The target is the CRISPR-associated exonuclease Cas4.

Target sequence: MDVFSELYIRGMQVNYYFVCKTKLWLFSHNVSMEHESDLVKLGALLHRSFFGREEKDVVFGPIAIDVVKKGDELEIVEIKKSDKLEKADRYQILYYLYYLSKLGIRARGRISYPKQKRNVEVRLLENEINRIEESLREIQKIVAGEMPKPEYKPYCRKCSYFDFCFCG

Starting binder sequence: SIAQQTLYAQEPSKPIVARLELLQQKMKENEGGDPKKMALLKRRLRKLSRMLGRQLEVLQAQGEMTEEDKYWLKFVRSVN

Structure prediction before any mutation:
């Protein structure tokens, strides 16, 4: 039941899982196969965190964080253009906090919505771990399987995959 | 794992190929029809061809192309 030992799930896969399983599948198979399992960047981040520095576009293996800030507690920040999919954004950053906790790194999260002048604080609470791990297992299952059948929703008209899903 | 999309891929090109074939059929049915509809179908064909090309280039880099994959790679290059 421990999904972490073979985990290679990107943050946007978690985000899309809470938006549309077909988009999750398409994103997972249409994006560059290049990924960096980059323990060197993790080590560099930890070293720089001791010096109280802020760093942007930080990559740890499968996850990519917009901003990392050091203070009394490490803070990870995700910057989003719109708050309309806040639940998906929240679970994306919860996944990052979960991933870091499995590496022994404690952090807090923040979602920044500059256009809406909002900030949302996110902390990994014990009662959310099971939901996160469940979601990660479902993502792995979906990605490994056949493309889910597209189901039309109002959001689809604005989705970059609209012409693909409903081409006929 | 490093090869997640390769190891777990159940042939992600298949739904793209199926849709390209549908678009080709729709274009044949629209011969002599509404030119705005034909333009839309051609735009979708090019978009999906680019999607397929990206998938096939990954397979090519991994040395995993079937003969059907090679046929479609040639097709994709001919459309663009």
């Amino acid at each position: 039941m421990d999904v972490f030992s073979e985990l290679y799930i990107r943050g946007m896969q978690v985000n899309y899982y809470f938006v549309c399983k077909t988009k999750l599948w398409l994103f997972s198979h249409n994006v560059s196969m290049e990924h960096e399992s980059d323990l060197v960047k993790l080590g560099a981040l930890l070293h720089r965190s001791f010096f109280g520095r802020e760093e942007k576009d930080v990559v740890f293996g499968p996850i990519a964080i917009d901003v990392v800030k050091k203070g009394d507690e490490l803070e990870i920040v995700e910057i989003k253009k719109s708050d309309k999919l806040e639940k998906a954004d929240r679970y994306q950053i919860l996944y990052y906090l979960y991933y870091l906790s499995k590496l022994g790194i404690r952090a807090r999260g923040r979602i920044s919505y500059p256009k809406q002048k909002r900030n949302v604080e996110v902390r990994l609470l014990e009662n959310e771990i099971n939901r996160i791990e469940e979601s990660l297992r479902e993502i792995q299952k979906i990605v490994a399987g056949e493309m889910p059948k597209p189901e039309y929703k109002p959001y689809c008209r604005k989705c970059s995959y609209f012409d693909f899903c409903f081409c006929g | 794992s490093i090869a997640q999309q390769t190891l777990y891929a159940q042939e992600p090109s298949k739904p793209i190929v199926a849709r390209l074939e549908l678009l080709q059929q729709k274009m044949k049915e629209n011969e002599g029809g509404d030119p705005k509809k034909m333009a839309l179908l051609k735009r979708r064909l090019r978009k999906l061809s680019r999607m397929l090309g990206r998938q096939l280039e990954v397979l090519q880099a991994q040395g995993e192309m079937t003969e059907e994959d090679k046929y479609w790679l040639k097709f994709v290059r001919s459309v663009n």

Every structure and outcome here comes from computation, not from measurement.

The first design changes L48, on the binder's second helix, to isoleucine. The L48I variant is predicted to bind the target more avidly than the starting binder. Both side chains rest against the target's F164, so the contacts don't explain the gain, though isoleucine's shape may suit that aromatic ring better. The edit is carried forward.

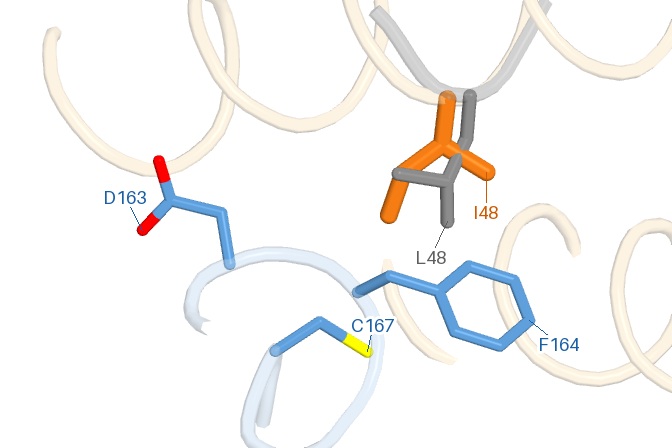
L48I beside the target's D163, F164 and C167, with the old side chain in gray, the new one in orange and target residues in blue. In every panel, a dashed line is a polar contact in that particular model; the discussion ignores those that don't recur across predictions.

L23K, on the first helix, is expected to make for a far looser binder than the best design so far. The leucine lies against the target's C167, and with lysine the binder can't be placed reliably on the target. A charged group is probably a poor substitute at this nonpolar contact.

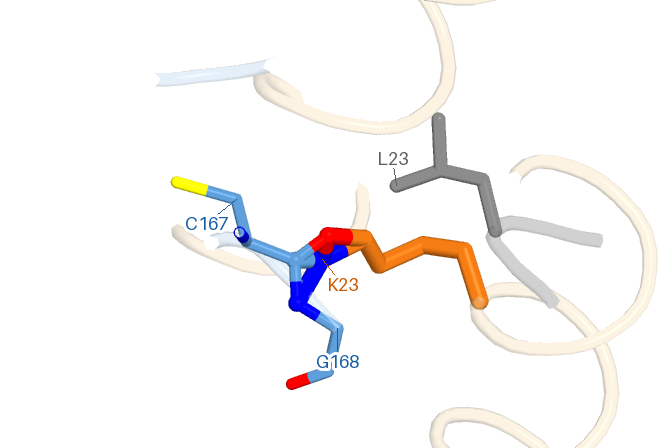
L23K with the target's C167 and G168.

The R44M variant, edited on the second helix, is predicted to bind less strongly. Arginine forms a salt bridge with the target's D163 and a hydrogen bond to the backbone of its C167. Methionine still touches both residues but makes neither bond, which suggests that filling the space is only part of the job.

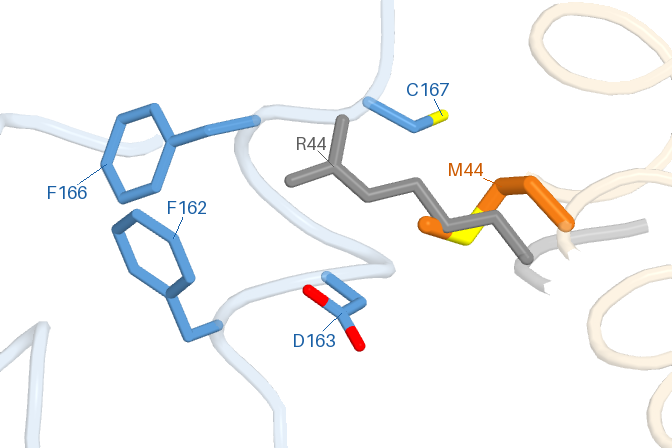
R44M among the target's F162, D163, F166 and C167.

What T6I produces, in the prediction, is essentially unaltered binding. Neither side chain at this first-helix position keeps in contact with the target. New polar contacts appear elsewhere, including salt bridges from binder R43 to target D163 and from binder R50 to target E34, but they bring no clear benefit. T6 stays.

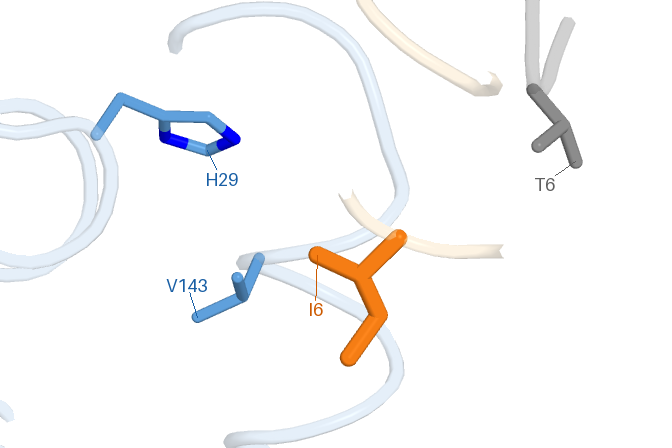
T6I with the target's H29 and V143, the old binder overlaid on the new pose.

Should I16W be adopted, the target is expected to be held far more weakly. The isoleucine reaches from the first helix to the target's F164, while the tryptophan variant has no dependable modelled placement. Both residues are hydrophobic, so bulk is the likely problem.

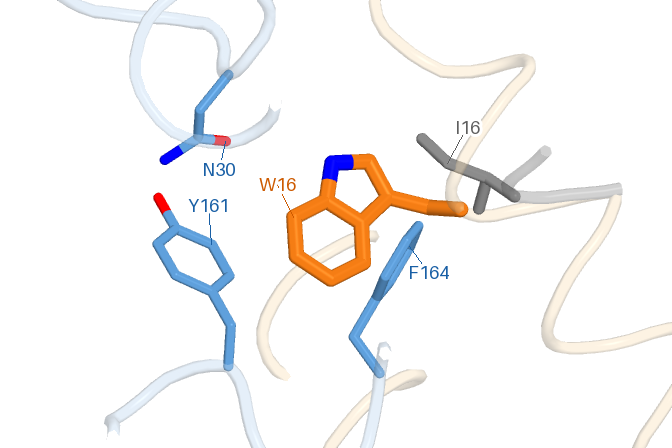
I16W near the target's N30, Y161 and F164.

The R19V variant is predicted to bind far less avidly than the best design so far. This first-helix arginine lies along the target's F164 and C167 and hydrogen bonds to the F164 backbone. With valine, where the binder sits becomes uncertain, plausibly because a short nonpolar side chain supplies neither the reach nor the bond.

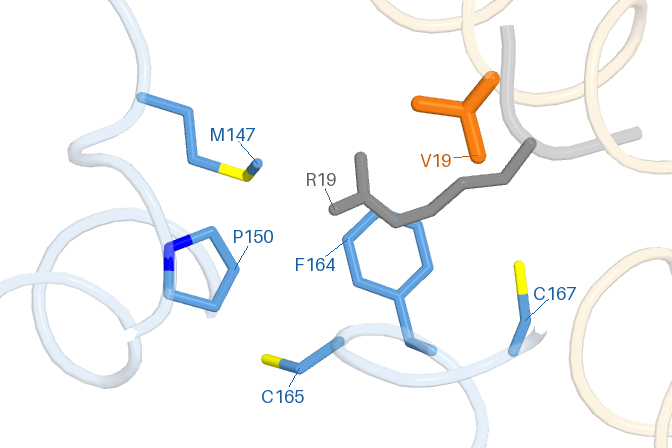
R19V overlaid on the earlier design's pose, with the target's M147, P150, F164, C165 and C167.

I48T, as modelled, makes the binder looser. Threonine branches as isoleucine does and still meets the target's F164, but it is smaller and carries a hydroxyl. The ring seems to prefer a fully nonpolar neighbor, and I48 stays.

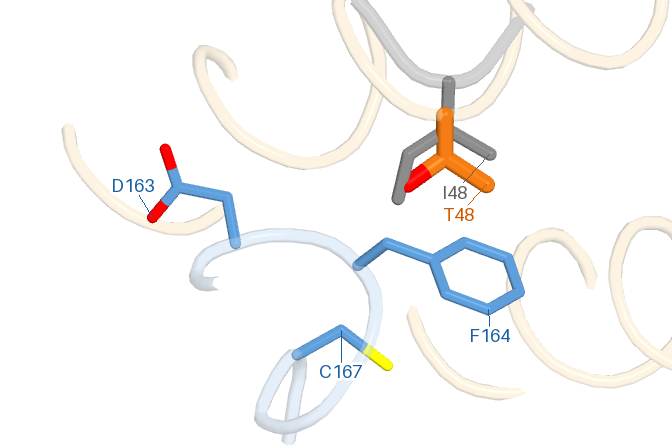
I48T beside the target's D163, F164 and C167.

The P12D variant, edited on the first helix, is expected to bind less strongly. Aspartate keeps proline's contact with the target's H29 and adds a hydrogen bond to it, while binder R43 and R44 pick up polar contacts too. These gains don't account for the result, though the cost of partly burying a charge might.

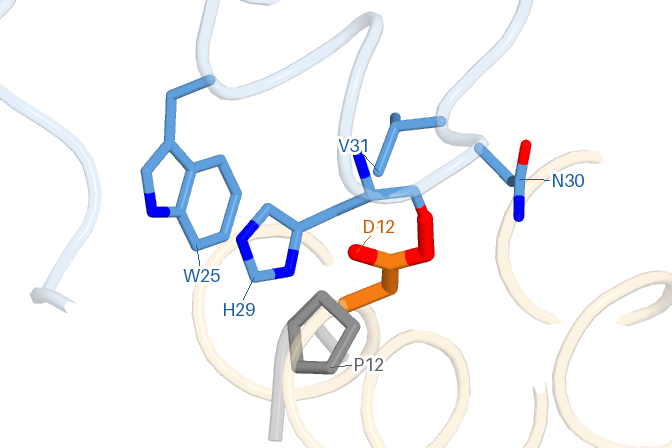
P12D with the target's W25, H29, N30 and V31.

At the same position, P12Y produces about the same predicted binding as the best design so far. Where proline leans on the target's H29, tyrosine also covers its W25 and N30 and hydrogen bonds to N30, and the binder shifts. The broader contact brings no evident advantage, so the edit is set aside.

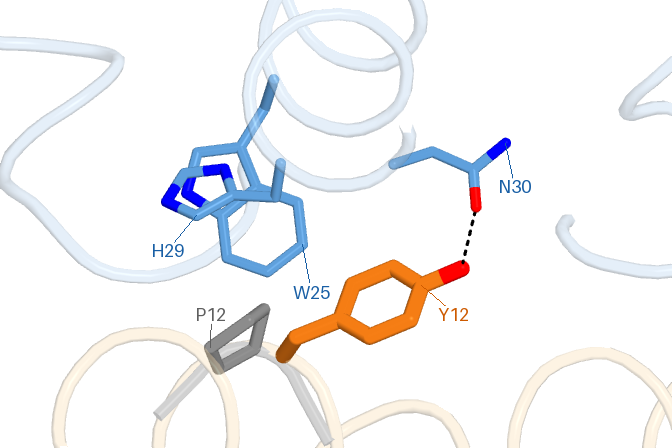
P12Y with the target's W25, H29 and N30.

With R44I in place, the target is predicted to be held more weakly. Like methionine, isoleucine stays against the target's D163 and C167 but gives up the salt bridge and backbone hydrogen bond. A new bond from binder K26 to the target's C167 backbone apparently can't compensate. Both replacements point to the value of arginine's charged tip.

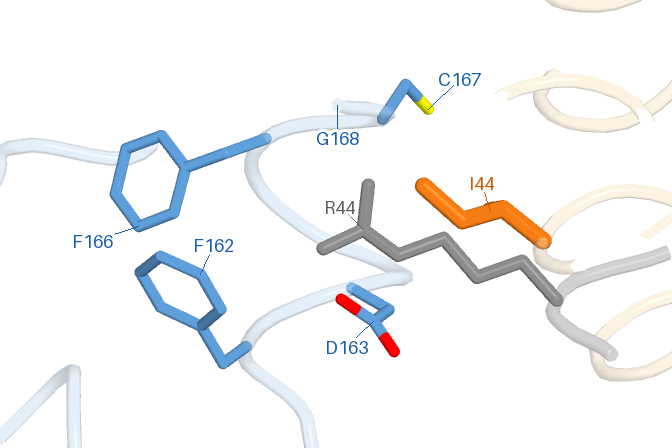
R44I among the target's F162, D163, F166, C167 and G168.

The Q55I variant is predicted to bind more avidly than the best design so far. On the second helix, glutamine's hydrogen bond to the target's H29 backbone gives way to a glancing contact with its V31. The benefit may arise on the first helix, where binder Y8 now meets target S28 and V143 and binder A9 meets target W25, although binder P12 eases off target H29. The edit is kept.

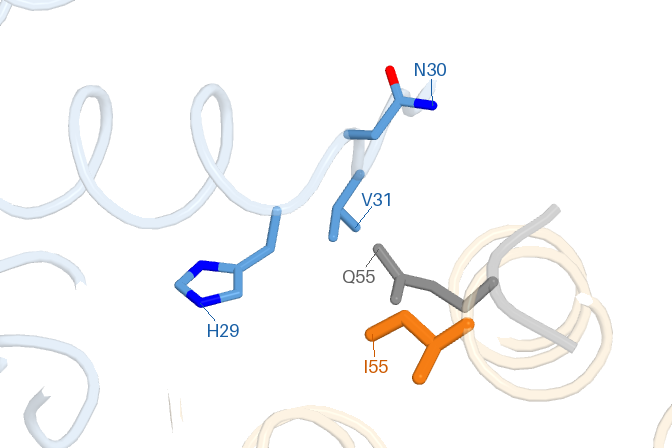
Q55I near the target's H29, N30 and V31.

P12A is expected to make the binder tighter still. Proline now only grazes the target's W25 and H29, and alanine just brushes those and V31. The binder shifts, bringing its I16 against target V31, while its Y8 leaves target S28 and its A9 loses contacts with target W25 and H29. A small, uncharged, helix-friendly residue may let the helix settle more comfortably. This edit is carried forward too.

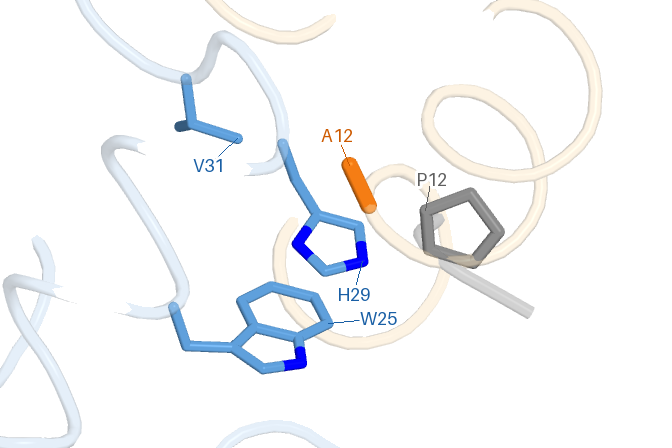
P12A with the target's W25, H29 and V31.

The M51R variant is predicted to bind far less strongly. From the second helix, methionine sits against the target's V31 and F164. Arginine instead contacts the target's Y161 and hydrogen bonds to its L26 backbone, and binder I16 also loses touch with target V31. The likely cost is giving up hydrophobic packing to accommodate a charge.

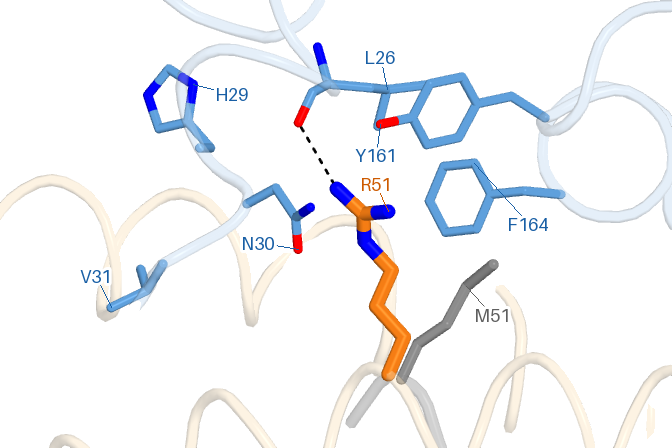
M51R among the target's L26, H29, N30, V31, Y161 and F164.

What R50I produces is little change in expected binding. Neither arginine nor isoleucine makes a lasting contact with the target from this spot on the second helix, which fits its tolerance of such different chemistry. R50 stays.

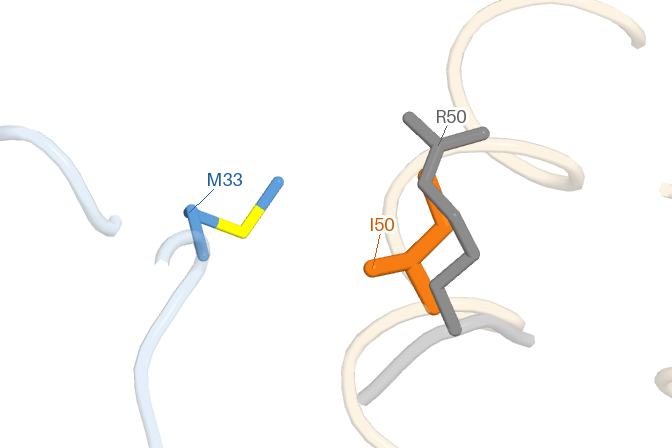
R50I with the target's M33.

Should P15M be adopted, the predicted hold on the target will be far weaker. This first-helix proline nestles against the target's W25 and M147, and methionine retains only M147. On the other helix, binder R44 and I48 both lose their contacts with target C167. Proline's compact ring may therefore help seat the wider interface.

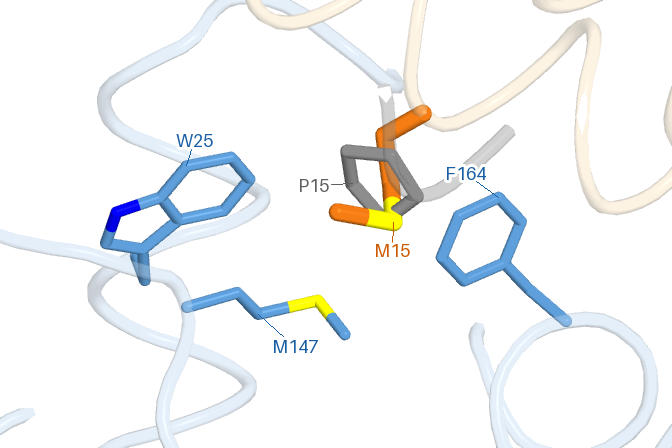
P15M beside the target's W25, M147 and F164.

The R19M variant is expected to bind much less avidly than the best design so far. Methionine preserves the packing against the target's F164 and C167 but loses arginine's hydrogen bonds to the F164 and C165 backbone. The salt bridge from binder R44 to target D163 disappears as well. Taken with R19V, this suggests that the position needs hydrogen bond donors as well as length.

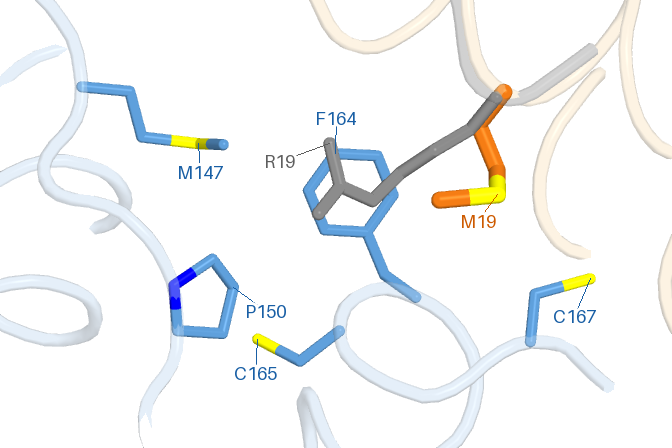
R19M with the target's M147, P150, F164, C165 and C167.

R54K is predicted to leave the binder neither tighter nor looser. Arginine on the second helix only skims the target's S32 and M33, and lysine skims S32 alone. Swapping one positive residue for another at the rim seems to matter little, and the edit is not kept.

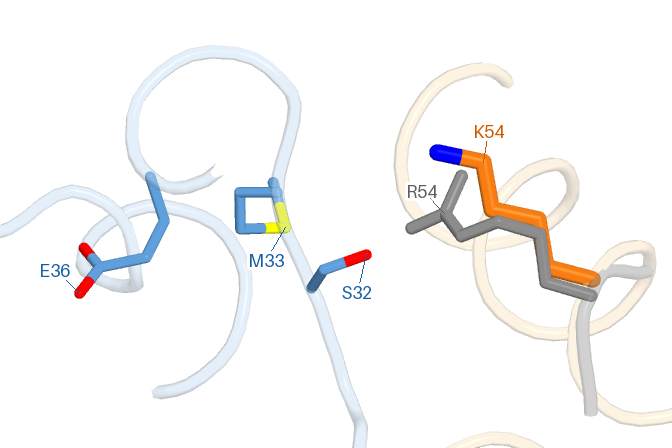
R54K near the target's S32, M33 and E36.

The best design overall combines L48I, Q55I and P12A. It is predicted to bind far better than the starting binder, and its interface is modelled with confidence.

Final binder sequence: SIAQQTLYAQEASKPIVARLELLQQKMKENEGGDPKKMALLKRRLRKISRMLGRILEVLQAQGEMTEEDKYWLKFVRSVN

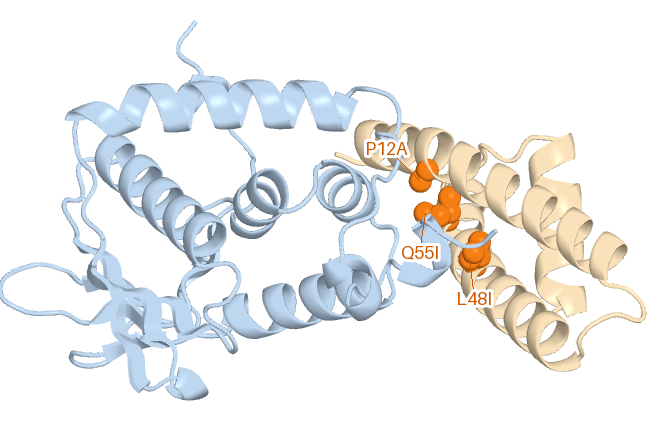
The whole final complex, with the target in pale blue, the binder in pale orange and side chains that differ from the start as orange spheres.

Against this target, the predictions favor a binder that surrounds the target's F164 with medium-sized nonpolar side chains. Binder I16, I48 and M51 do this, with I16 and M51 also reaching target V31. On the flanks, the predictions favor a compact P15 against target W25 and M147, and a nonpolar L23 against target C167.

The favored polar anchors are two binder arginines: R19 for the backbone of target F164 and C165, and R44 for the charge of target D163 and the backbone of C167. Binder R43 and K47 also pair with that aspartate, and binder Y8 rests on target H29 and V143, though no edit tests those three. At the edge, alanine at binder position 12 and isoleucine at 55 are preferred, perhaps for how they let other residues settle.

The predictions argue against putting charge, polarity or extra bulk into the hydrophobic contacts, replacing either anchoring arginine with a nonpolar residue, or placing aspartate at binder position 12. An added hydrogen bond or salt bridge is not enough, by itself, to improve predicted binding.